The target is a resolvase/invertase-type recombinase catalytic domain-containing protein from Erysipelotrichales, or possibly one domain of it: MQKKIKILIYCRIGEQLSRNLLDYLVDQLKVSVIQNHMDIIGVIKKISTEKWLNSFEMRRLIISLVKKEITVIFVNYSSRISMFPATYDEFEMYCHVHDVLVSLFMI

The starting design is a 94-residue minibinder: SDYQRRIMKAFRRFAKRVLRDFKRELERPGDTGSPRRRFIRLIRRFSSRFFREIRKAGKSHPRNPPEVGRLNVSFIRMIIELSRIFRRELRRRQ

The site has a largely hydrophobic middle, formed by target strand residues V72, F74, L101, L104 and F105 and loop residues M38 and M106. One helical stretch of the target contributes L25 through N36, and another presents M93 and H96 among the acidic D89 and E92, with D99 in the loop beyond. The binder meets this surface mainly with its second and third helices. All structures and binding outcomes here are computed predictions, and none comes from an assay. Each design is made from the best so far, called the parent sequence, and mutations always refer to the binder.

F86D replaces a helix 3 phenylalanine that rests against target H96. Predicted binding worsens, and the binder can no longer be placed reliably. A carboxylate is probably a poor substitute for an aromatic ring in this acidic region.

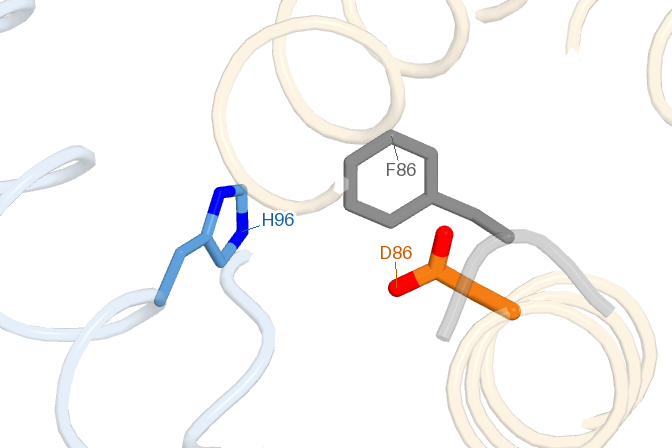
F86D is shown near target H96, with the old side chain gray, the new one orange and target residues blue. These views use one predicted model apiece and draw its polar contacts as dashes; only those that persist from model to model count as bonds in the text.

R44E reverses the charge of a helix 2 arginine that forms salt bridges with target D89 and E92, although it also lies near target R80. Its computed effect is to weaken binding, leaving no trustworthy docked arrangement. Repulsion from the acids presumably outweighs any attraction to the target's arginine.

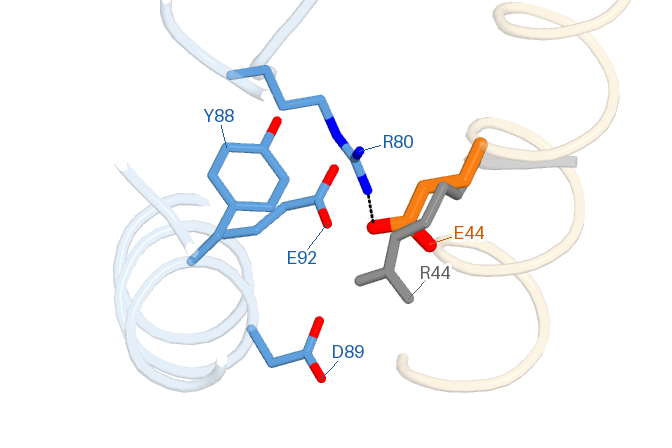
R44E is shown with target R80, Y88, D89 and E92.

R87E makes the same reversal in helix 3, where the arginine pairs with target D99. The prediction is neutral for binding, and the parent sequence stays. The glutamate finds no steady partner and binder R36 loses its hydrogen bonds to target H96, while binder R77 gains one to target N36. This salt bridge seems more dispensable than those of binder R44.

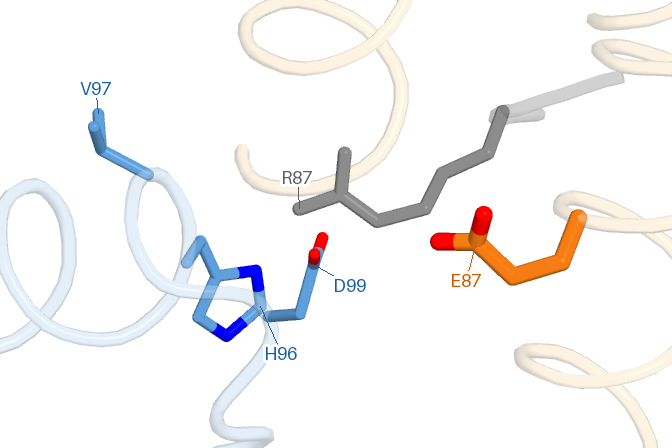
R87E is shown with target H96, V97 and D99.

I80H changes a helix 3 isoleucine nestled among target I5, V72 and L101. Against the parent sequence, it is predicted to give a poorer binder, with no well-defined complex. A polar ring likely suits this aliphatic patch badly.

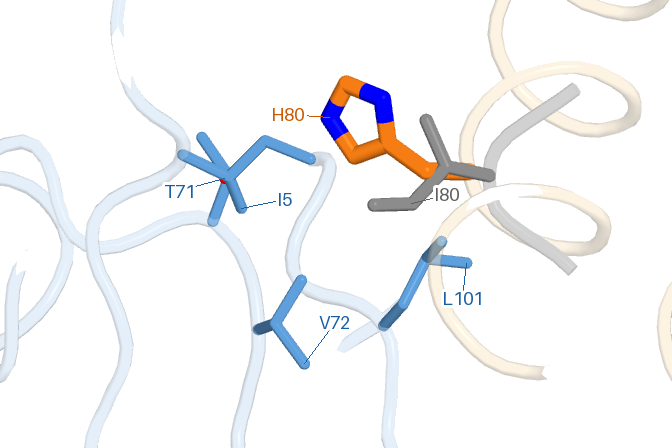
I80H is shown among target I5, V72 and L101.

R77I removes a helix 3 arginine that touches target M38 and hydrogen-bonds to the backbone of target N36. If we introduce it, we can expect steady binding, so the parent sequence stands. The binder shifts and the isoleucine leans on target N36, while contacts from binder R36 to target M93 and V97, and from binder V73 to target V33, disappear. The arginine's hydrogen bond appears unnecessary.

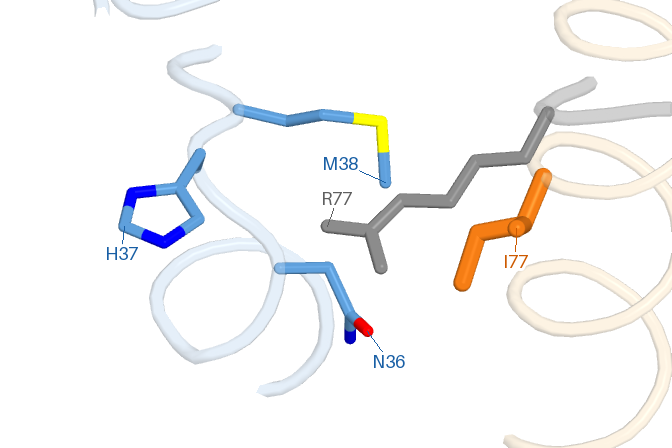
R77I is shown with target N36, H37 and M38.

R63A shortens a loop arginine that only grazes target I107. Predicted binding holds, and the mutation is not kept. The alanine makes no lasting contact, but there was probably little to lose.

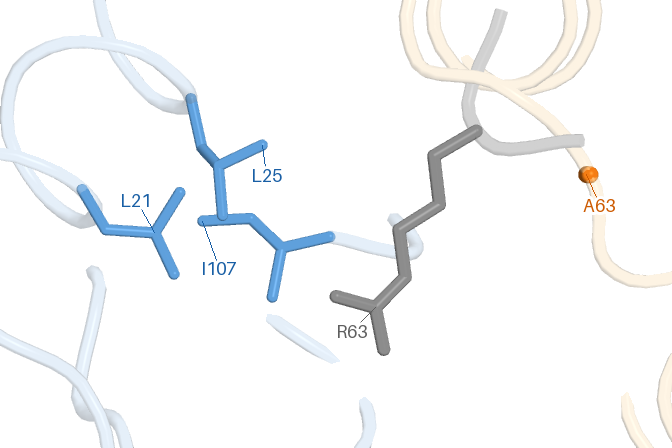
R63A is shown with target L21, L25 and I107.

R36Y/R37F/S83T alters both contact helices. In helix 2, both arginines touch target M93, and R36 also meets target V97 and hydrogen-bonds to target H96; in helix 3, S83 lies against target L101. The modelled effect is to weaken binding, and the binder's placement becomes uncertain. Losing positive charge near an acidic surface could be responsible, but no single mutation can be blamed.

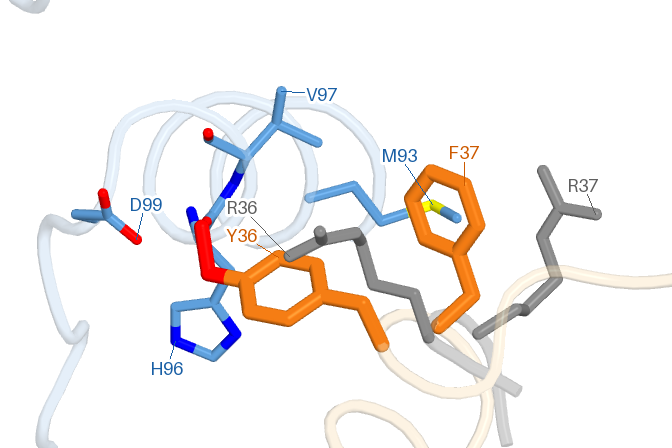
R36Y/R37F is shown with target M93, H96, V97 and D99.

R63T puts a small polar residue in place of the loop arginine that brushes target I107. It is best called neutral for predicted binding, and is set aside. Like alanine, threonine has no stable partner, suggesting that this position is peripheral.

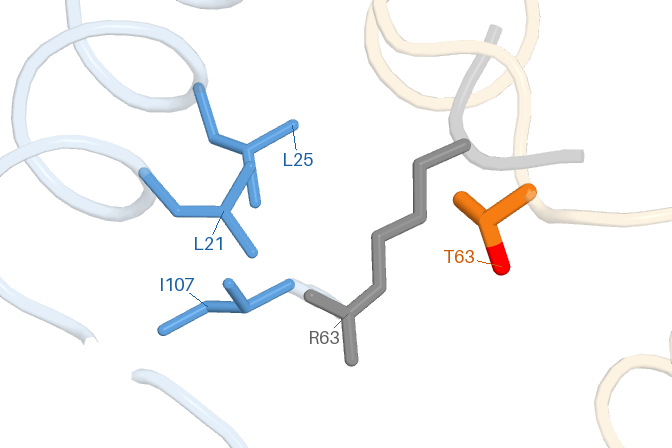
R63T is shown with target L21, L25 and I107.

V73K/R77Q/I80M changes successive turns of helix 3. The valine touches target V33, N36 and M38, the arginine target N36 and M38, and the isoleucine target I5, V72 and L101. The design is predicted to be a poorer binder than the parent sequence, and no dependable complex emerges. Burying a lysine or reshaping the aliphatic contact may be costly, though the effects cannot be separated.

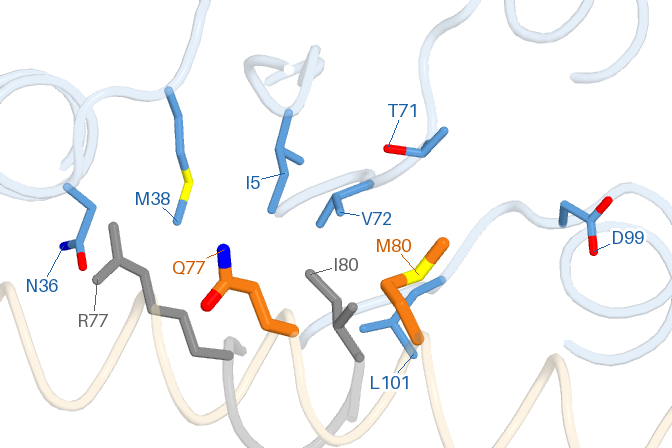
R77Q/I80M is shown with target I5, N36, M38, V72 and L101.

F51I/R77I replaces the helix 2 phenylalanine lying on target L104, F105 and M106, along with the arginine beside target N36 and M38. With both introduced, we can expect tighter binding, and this design becomes the parent sequence. Binder I51 keeps target L104 and M106 and trades F105 for Y77. Binder I77 touches target N36 and binder S47 reaches target L104, although some contacts with target M93 and H96 lapse. Since R77I alone is neutral, the gain probably comes from the fit of the smaller, branched residue at 51, by itself or in combination.

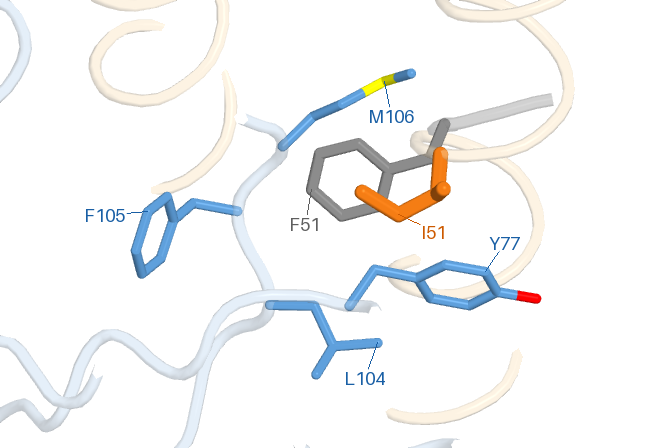
F51I is shown with target Y77, L104, F105 and M106.

I51T exchanges that new isoleucine, in contact with target Y77, L104 and M106, for threonine. Computed binding worsens. The threonine retains target Y77 and M106 but loses L104, so branching without enough hydrophobic bulk seems insufficient.

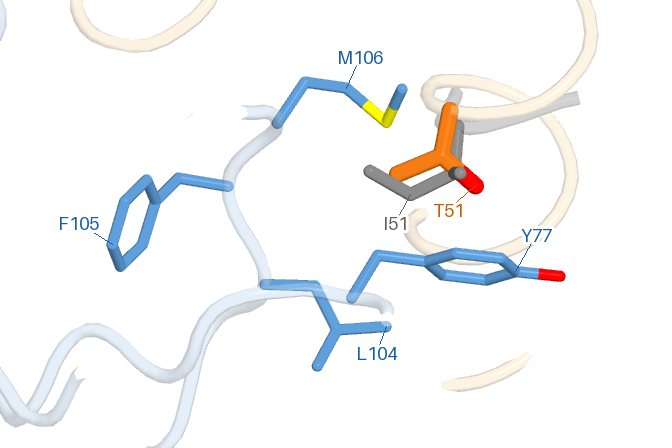
I51T is shown with target Y77, L104, F105 and M106.

L26V/I40L changes a helix 1 leucine with no persistent target contact and a helix 2 isoleucine that sits against target E92, M93 and H96. The modelled effect is to leave binding as it is, and the pair is not adopted. Binder L40 touches target M93 and H96 but not E92, while binder R36 and F39 recover contacts with that same helix. Gains and losses may cancel.

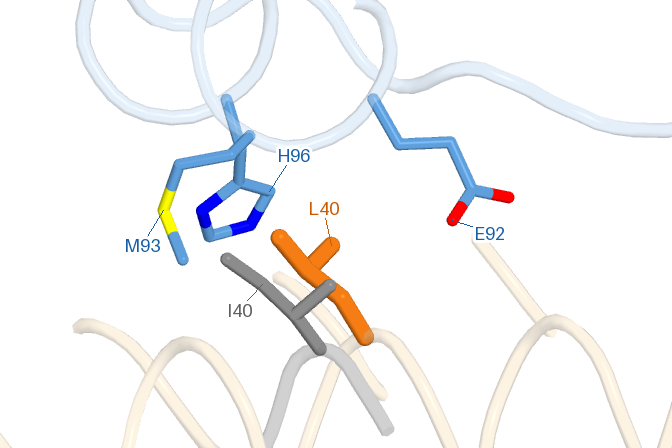
I40L is shown with target E92, M93 and H96.

N72M replaces a helix 3 asparagine that lies against target F105 and hydrogen-bonds to the backbone of target M106. It counts as a large loss for predicted binding, with no credible placement of the binder. Methionine's side chain cannot reproduce that bond, which likely helps hold the helix in register.

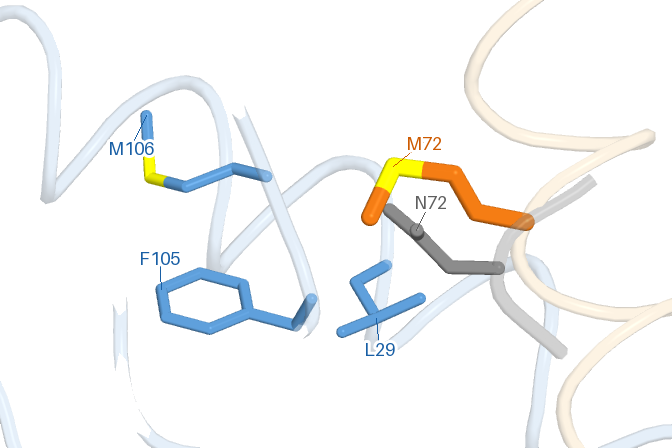
N72M is shown with target L29, F105 and M106.

I40L now comes alone, at the isoleucine facing target E92, M93 and H96. It is predicted to give a better binder than the parent sequence and is carried forward. Leucine keeps all these partners, binder R36 regains target M93 and a hydrogen bond to target H96, and binder F39 returns to that histidine. Leucine's shape may let its neighbors settle more closely, and the comparison suggests that L26V offsets this benefit in the earlier pair.

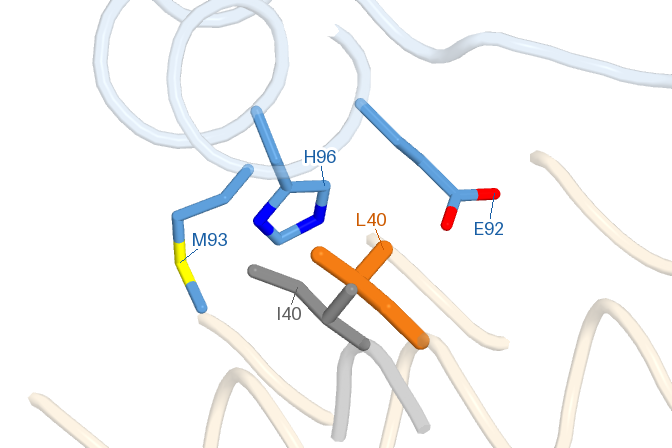
I40L is shown beside target E92, M93 and H96.

R87K swaps one positive residue for another. In the current parent sequence, the arginine both bridges to target D99 and hydrogen-bonds to target H96. With lysine we can expect about the same binding, and arginine is retained. Only the salt bridge survives, and together with R87E this suggests a tolerant position.

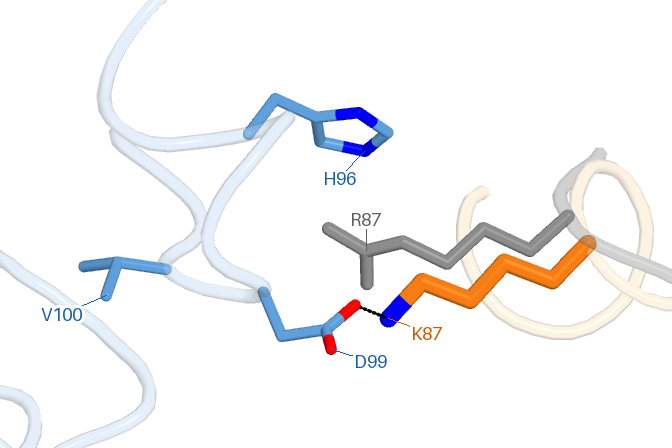
R87K is shown with target H96, D99 and V100.

I76M changes a helix 3 isoleucine lying over target V72, F74 and S103. Predicted binding improves, and the mutation joins the parent sequence. Methionine keeps target V72 and F74 and reaches M38 in place of S103, while binder R44 loses touch with target Y88. The longer, flexible chain plausibly follows this hydrophobic surface better.

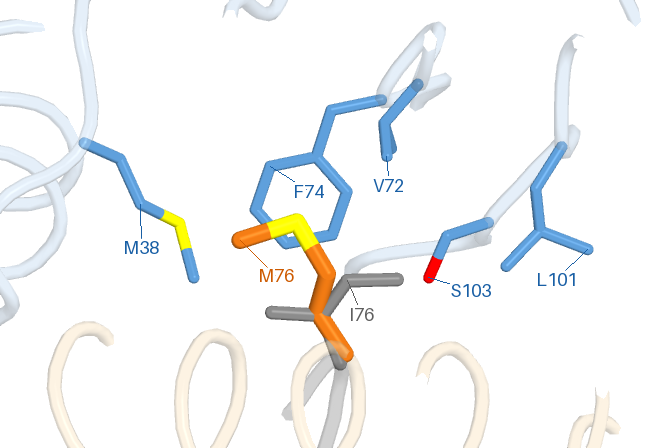
I76M is shown with target M38, V72, F74 and S103.

F39Y/G69V adds a hydroxyl to the helix 2 ring on target H96 and a side chain to a helix 3 glycine that skims target L29 and S32. The computed effect is to weaken binding. The tyrosine still meets the histidine and the valine touches target Q28 and L29, but binder P65 and P66 lose their hold around target L25 and Q28. Valine may wedge the prolines away, though the tyrosine could also contribute.

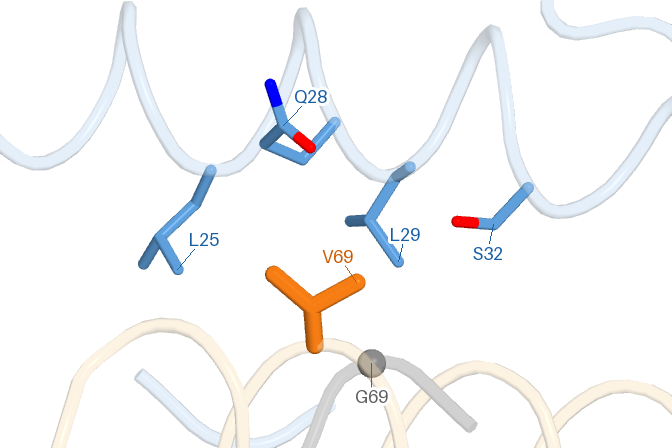
G69V is shown with target L25, Q28, L29 and S32.

I54M/R70L/I79M changes a helix 2 isoleucine on target M106, a helix 3 arginine whose backbone hydrogen-bonds to target S32, and a helix 3 isoleucine on target L101. It counts as a win for predicted binding, and all three mutations are kept. Binder M54 and L70 preserve the old contacts, whereas M79 only brushes target L101 and S103. Binder F50 and V68 gain contact with target M106 as binder R55 leaves it, binder R44 regains target Y88, and the prolines lose contacts with target L25 and Q28. Closer packing around target M106 may explain the gain, but no mutation is isolated.

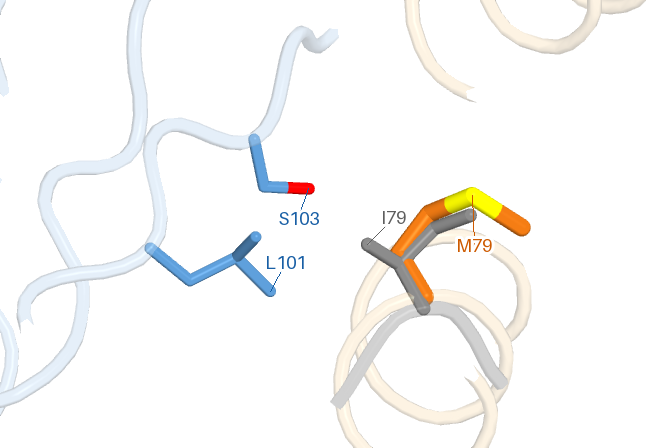
I79M is shown with target L101 and S103.

The best design carries I40L/F51I/I54M/R70L/I76M/R77I/I79M, has a confidently modelled interface and is predicted to bind far better than the start: SDYQRRIMKAFRRFAKRVLRDFKRELERPGDTGSPRRRFLRLIRRFSSRFIREMRKAGKSHPRNPPEVGLLNVSFMIMMIELSRIFRRELRRRQ

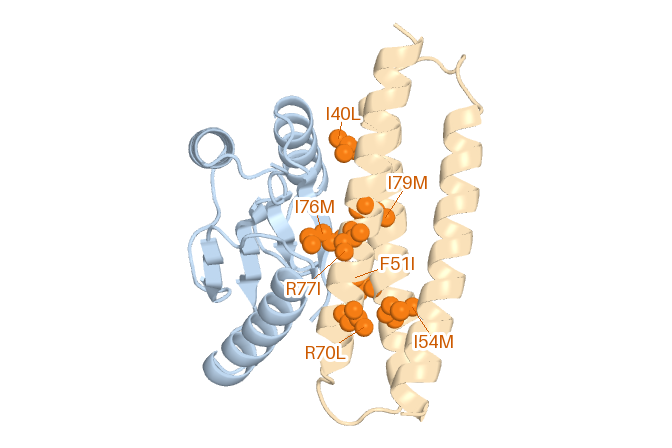
The whole final complex is shown with the target pale blue, the binder pale orange and the side chains that differ from the start as orange spheres.

The predictions favor a binder that covers the target's hydrophobic middle with well-fitted aliphatic side chains: isoleucine at 51 against target Y77 and M106, methionine at 76 across target M38, V72 and F74, and isoleucine at 80 among target I5, V72 and L101. Within this surface they strongly favor keeping binder N72, bonded to the backbone of target M106, over a methionine. Along the acidic helix they favor leucine at 40, arginine at 44 for target D89 and E92, and phenylalanine at 86 beside target H96.

They disfavor acids at binder positions 44 and 86, and polar replacements at 51 and 80. Aromatics at 36 and 37, valine at 69 and lysine at 73 also merit caution, although each appears only alongside other mutations. Binder positions 63 and 87 tolerate the substitutions tried, even where a salt bridge is lost, so a contact seen in a model need not be one on which predicted binding depends.